Scientist: How does a binder cover a surface where methionines, leucines and a tryptophan lie among charged and amide side chains? That is the problem posed by this bacterial four helix bundle protein.

The target sequence is: MQSLGNILKTKTVDKNKYIFREFQDYGVRLAEDLGDLAHKSLYIRLAKTVDRQILEQCKRFVIDSNANNKGALFMWKMKQLHQKVHNT

The starting 89-residue minibinder is: EKELEAELFDYALGMFSKVANEFNALPDGDPRVPGATDNLREIFAAFADMAKDSPEFKKKLQDIIQKHYSEAKNSQLKALLKEFIKDVS

Co-folded model of the target and the binder:
């Protein structure tokens, strides 16, 4: 019979594993949508560290563009939004 | 914040080098040169704008442009990099 501590420990590990996979899935999908899978680890890190609303704004901006290099435009836009927040 | 900015700079320098090297692999007058020119101009415009607020990144960008200029064998790439040297100075 499992103790309550073991059950909570198992749930905590499962939650952390699920959250970590969510960031990986988002980051890989973002890199794929921008045609920049060679840099998927950067996008995974961005998914973990940058506000998701900012990432979605940058993605929409870039997807609506005719840019030849969407990853470069994405990074430029993200820096621009990051500066705007800190300069107010 | 500081780490994110450094990662973005490393991405930018790496991307510039990758695209410049791919362009340099093309023979002069290759049908792909106009597209490679547009791509490298687009990348430069974005990264030069990012450099405006960071003297450290600006210097790194200047250095990598100069490096590729000195190594360029494709004459169209060399001329384009000469424009970038003027624009980022």

Colleague: Each step is compared with the parent sequence, the best design up to that point. However plausible they seem, the structures and binding effects are all computed, not measured.

Scientist: In binder helix 1, E5 only grazes target K79. What does E5W do?

Colleague: It is predicted to be neutral, so the parent sequence stays. Tryptophan lies against target M78, K79 and H82, but binder Y11 loses target G71, perhaps offsetting the gain.

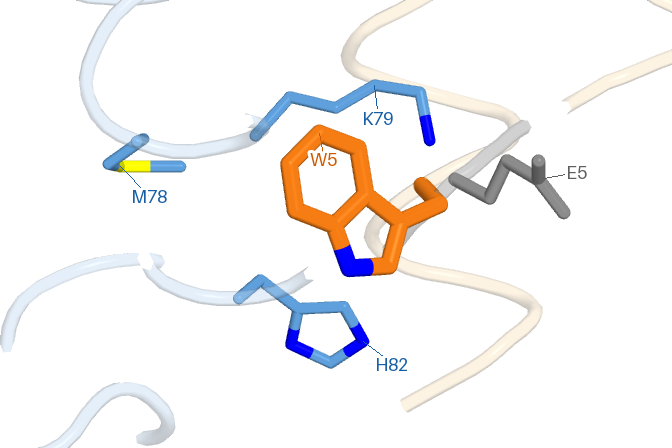
E5W beside target M78, K79 and H82, with the old side chain gray, the new one orange and target residues blue. Dashes in these pictures mark polar contacts in a single prediction; the discussion ignores those that don't recur across predictions.

Scientist: What about L8Y with I43W? L8 rests on target M75 and M78, and I43, in helix 2, on target N69.

Colleague: Predicted binding is weaker. No reliable pose emerges; the rings may crowd the interface, but neither can be blamed alone.

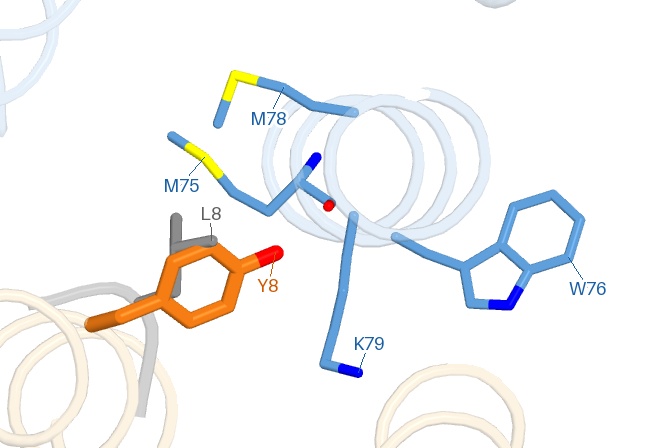
L8Y overlaid on the parent pose, near target M75, W76, M78 and K79.

Scientist: And Y11N with N39Y? Y11, in helix 1, hydrogen-bonds to target D36 and contacts H39, L42, G71 and M75. N39, in helix 2, brushes target N68 and N69.

Colleague: The pair is predicted to be severely damaging. The binder's placement is uncertain, though asparagine probably cannot fill tyrosine's space.

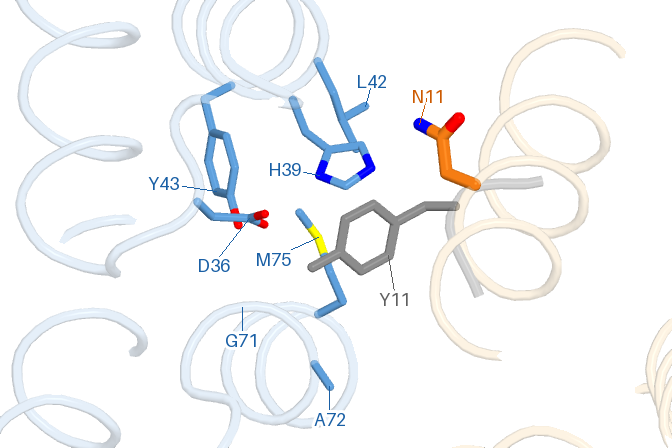
Y11N overlaid on the parent pose, amid target D36, H39, L42 and M75.

Scientist: In helix 1, E7 forms a salt bridge with target R45. How does E7L fare?

Colleague: Predicted binding is much stronger, and this becomes the parent sequence. Leucine contacts target R45 and L42, while binder L4 gains target V50 and H82, and binder L8 gains target K79. Nonpolar packing apparently outweighs the charge pair.

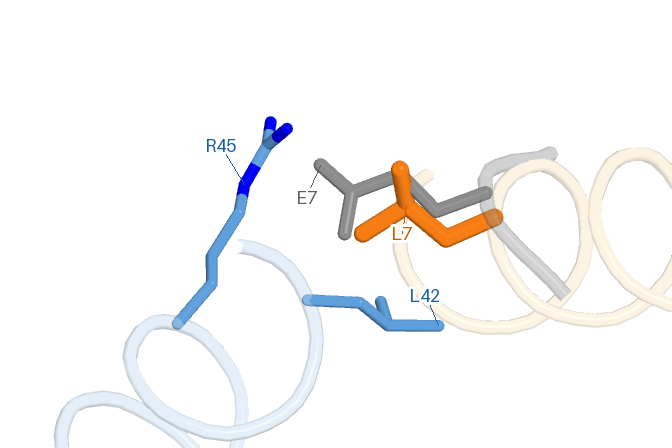
E7L beside target L42 and R45.

Scientist: Suppose L7F comes with D49V. L7 touches target L42 and R45, while D49, in helix 2, hydrogen-bonds to target W76.

Colleague: That is predicted to be strongly deleterious. There is no dependable pose, but phenylalanine may fit poorly, and valine's side chain cannot hydrogen-bond.

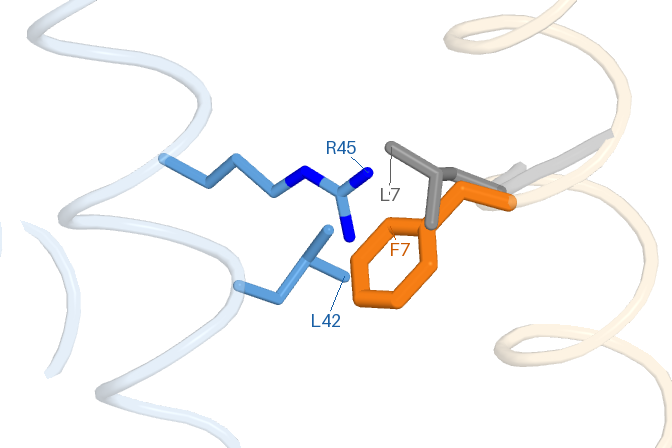
L7F overlaid on the parent pose, near target L42 and R45.

Scientist: What of E5Y with Y11M? E5 skims target K79, and Y11 spans target D36, H39, L42, G71 and M75.

Colleague: Predicted binding is weaker. Y5 hydrogen-bonds to target H82; M11 reaches target Y43 and L46 and bonds to target H39 through its backbone. These additions may not repay losing the ring at position 11 and its bond to target D36.

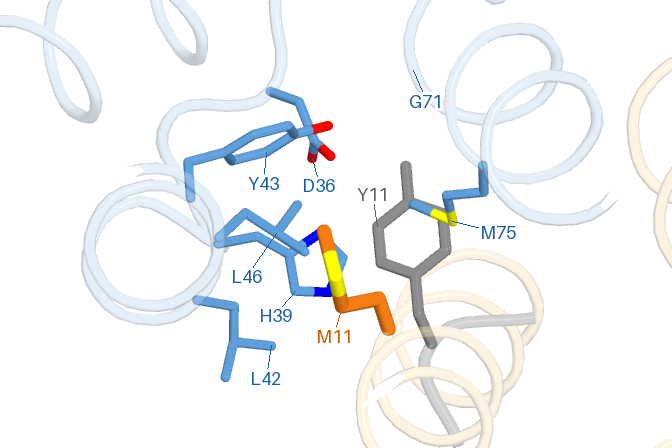
Y11M among target D36, H39, L42, Y43, L46 and M75.

Scientist: How about L4W with E42T? L4, in helix 1, meets target V50 and H82. E42, in helix 2, hydrogen-bonds to target N68 and the backbone of N68 and N69.

Colleague: Together they are predicted to be damaging. W4 adds target M78, K79 and a hydrogen bond to H82, but T42 makes no lasting contact. Threonine is probably too short to hold that target loop.

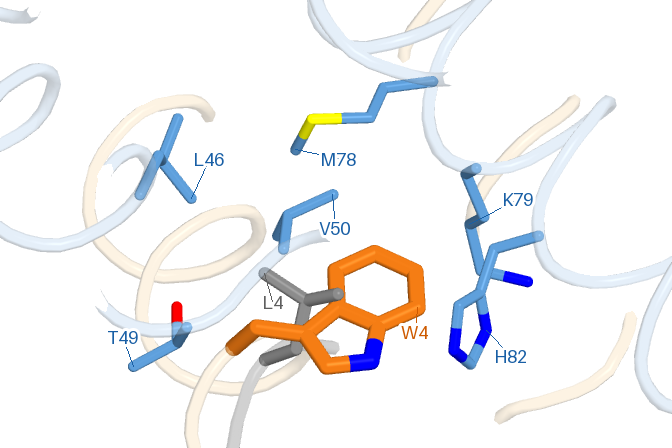
L4W near target V50, M78, K79 and H82.

Scientist: F9, in helix 1, leans on target K79, and D49 bonds to target W76. What follows from F9W with D49L?

Colleague: Much weaker binding is predicted. W9 has no stable contact, and L49 touches target W76 without the hydrogen bond. Binder E42, I43 and M50 also shed contacts, suggesting that helix 2 sits less well.

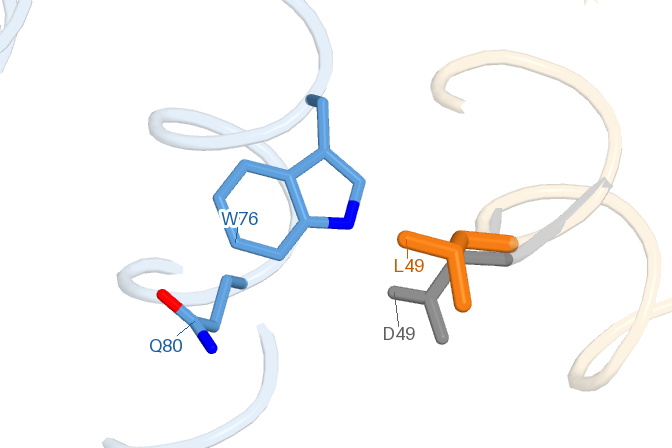
D49L beside target W76 and Q80.

Scientist: A12, in helix 1, has no persistent target contact. Does A12V matter?

Colleague: It is predicted to be deleterious. Valine finds no partner either, and binder L4 loses target V50. The contacts offer little explanation.

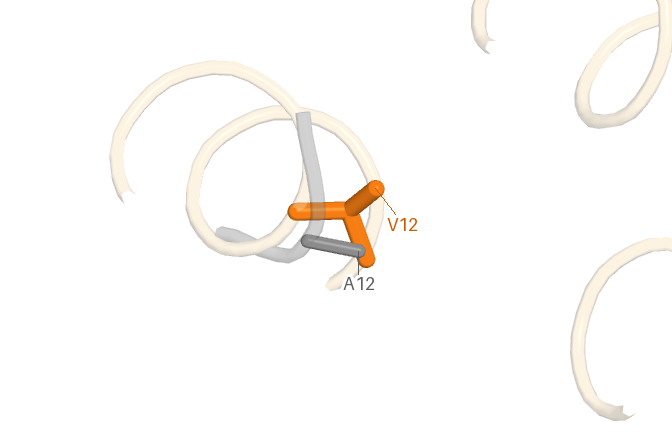
A12V, with no target residue close enough to draw.

Scientist: Consider L7Y with Y11R. L7 covers target L42 and R45, and Y11 bonds to target D36 while packing nearby.

Colleague: This step is predicted to be highly damaging. R11 forms a salt bridge with target D36, but Y7 misses target L42, and binder L4 and L8 lose the contacts gained with E7L. The new charge pair seemingly cannot compensate for the altered packing.

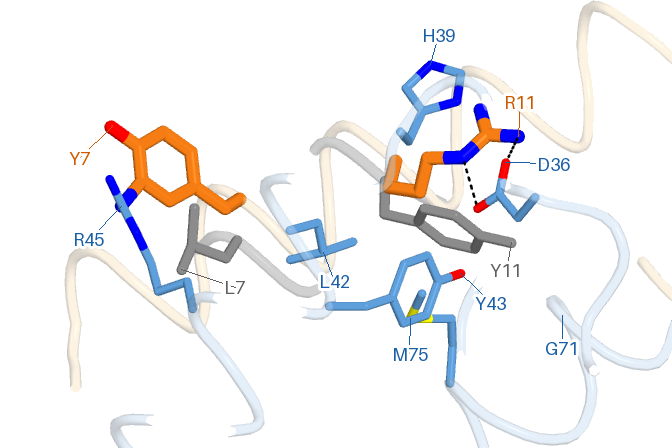
Y11R and L7Y near target D36, H39, L42 and R45.

Scientist: And I43V with D53T? I43 contacts target N69 and A72; D53, in a loop, hydrogen-bonds to target Q83.

Colleague: They are predicted to be tolerated, without displacing the parent sequence. V43 keeps only target N69, and T53 bonds to target K79 instead, so these positions appear to have some latitude.

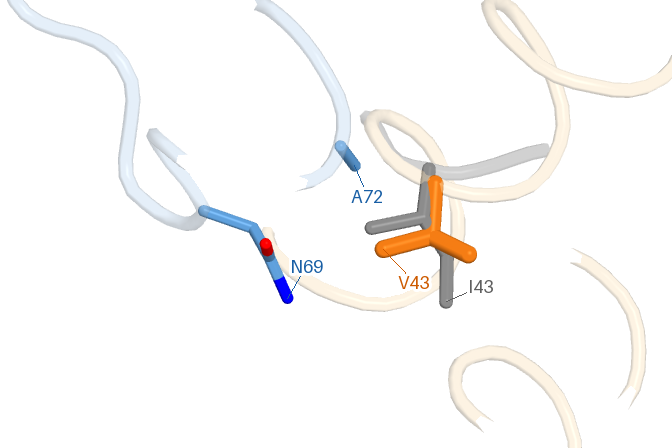
I43V beside target N69 and A72.

Scientist: What if E1V accompanies E42T? E1, at the binder's tip, grazes target H82 and H86, while E42 holds the target's N68 loop.

Colleague: Binding is predicted to be weaker. V1 makes no sustained contact, and T42 only brushes target N68 and N69. Both variants carrying E42T fall behind, which suggests that glutamate's hydrogen bonds matter, though neither isolates it.

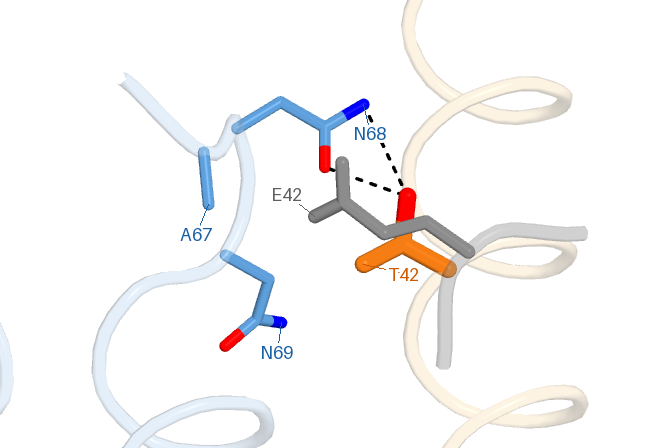
E42T near target A67, N68 and N69.

Scientist: With E42 on that loop and F47, in helix 2, against target A72, what do E42Q and F47L do?

Colleague: The combination is predicted to be very deleterious. No trustworthy pose is available to explain it. Losing the charge could matter, as could reshaping position 47.

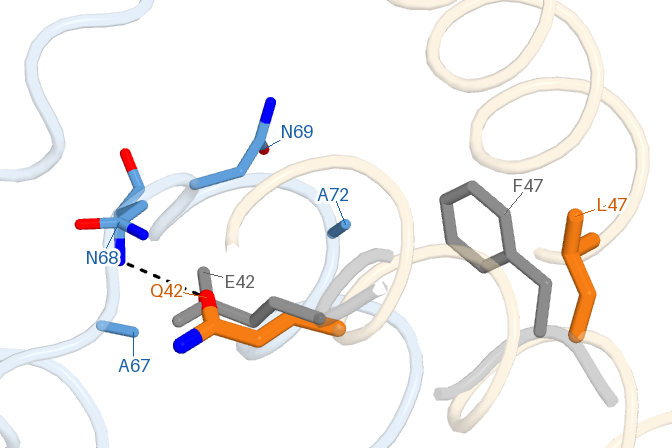
E42Q and F47L overlaid on the parent pose, near target A67, N68, N69 and A72.

Scientist: How about E1S with F47A? E1 skims target H82 and H86, and F47 touches target A72.

Colleague: These are predicted to be beneficial, and both join E7L in the parent sequence. S1 grazes target H82, A47 has no regular contact, and binder N39 gains a hydrogen bond to target N69. Removing the ring may let the helices settle differently, but the mutations' effects cannot be separated.

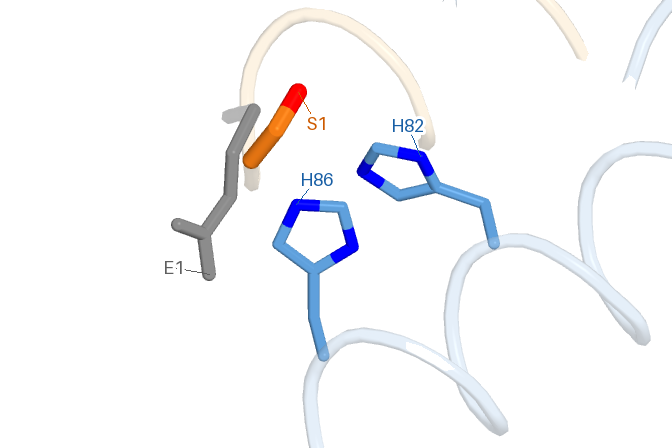
E1S beside target H82 and H86.

Scientist: M15, in helix 1, now lightly touches target D36, H39 and N69. What does M15Q change?

Colleague: Predicted binding is about the same, so it is not kept. Glutamine hydrogen-bonds to target N69 as binder N39 loses its own bond there, possibly an even trade.

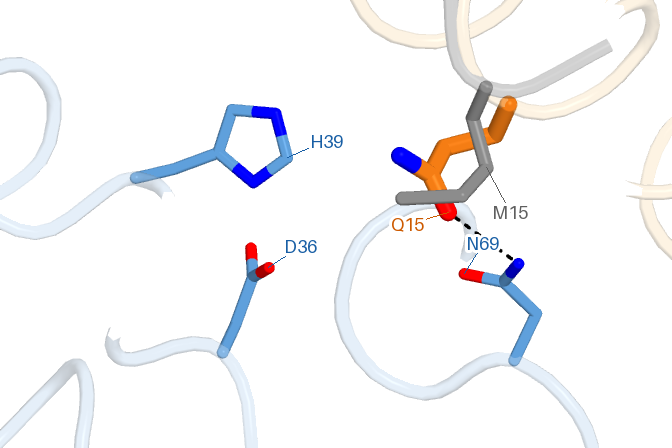
M15Q near target D36, H39 and N69.

Scientist: And A12V together with M15Q? A12 still lacks a target partner, and M15 has those same light contacts.

Colleague: The pair is predicted to be advantageous, and both are kept. V12 now rests on target A72, and Q15 bonds to target N69. Valine's earlier setback came with binder F47 present, so it may use room freed by F47A, or it may depend on Q15.

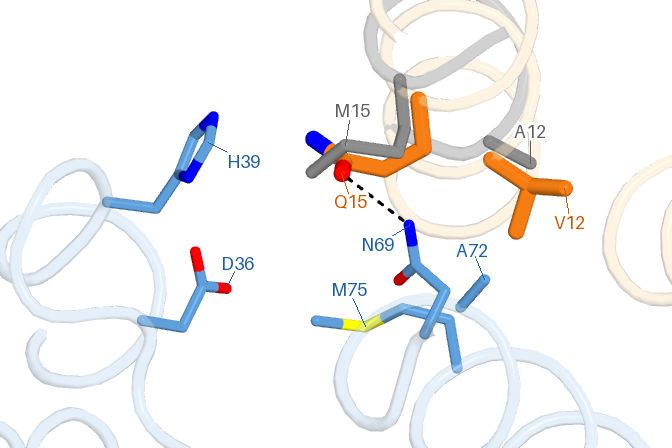
M15Q and A12V among target D36, H39, N69, A72 and M75.

Scientist: Which design comes out best overall?

Colleague: The one carrying E1S, E7L, A12V, M15Q and F47A. Its interface is confidently modelled, and predicted binding is much stronger than at the start.

Its sequence is: SKELEALLFDYVLGQFSKVANEFNALPDGDPRVPGATDNLREIFAAAADMAKDSPEFKKKLQDIIQKHYSEAKNSQLKALLKEFIKDVS

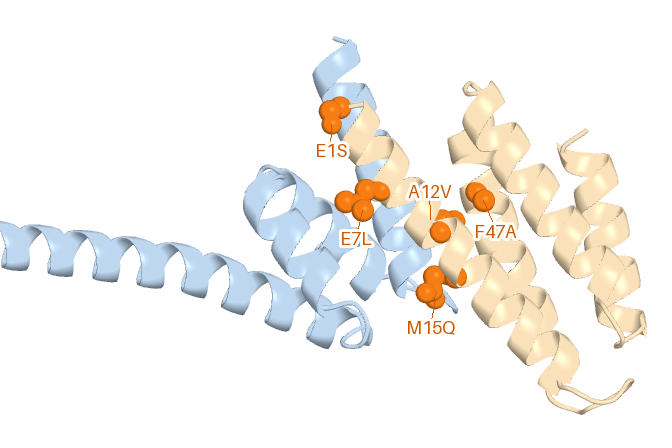
The final complex, with the target pale blue, the binder pale orange and side chains that differ from the start as orange spheres.

Scientist: So what does this target want from a binder?

Colleague: On helix 1, the predictions favor leucines at 4, 7 and 8, covering target L42, R45, V50, M75 and M78. The evidence is clearest for binder L7. They also favor tyrosine at 11, which packs broadly while bonding to target D36. Valine at 12 with glutamine at 15 helps in a binder that has alanine at 47.

On helix 2, they favor glutamate at 42 for the target's N68 loop and aspartate at 49 for target W76, although that evidence comes from paired mutations. Binder A46 and M50 supply nonpolar packing on the same tryptophan.

They discourage aromatic rings at 7 or 8, replacing binder Y11, and giving up those acidic hydrogen-bond partners. Extra contacts from large rings at 4 or 5 bring no predicted gain in these variants.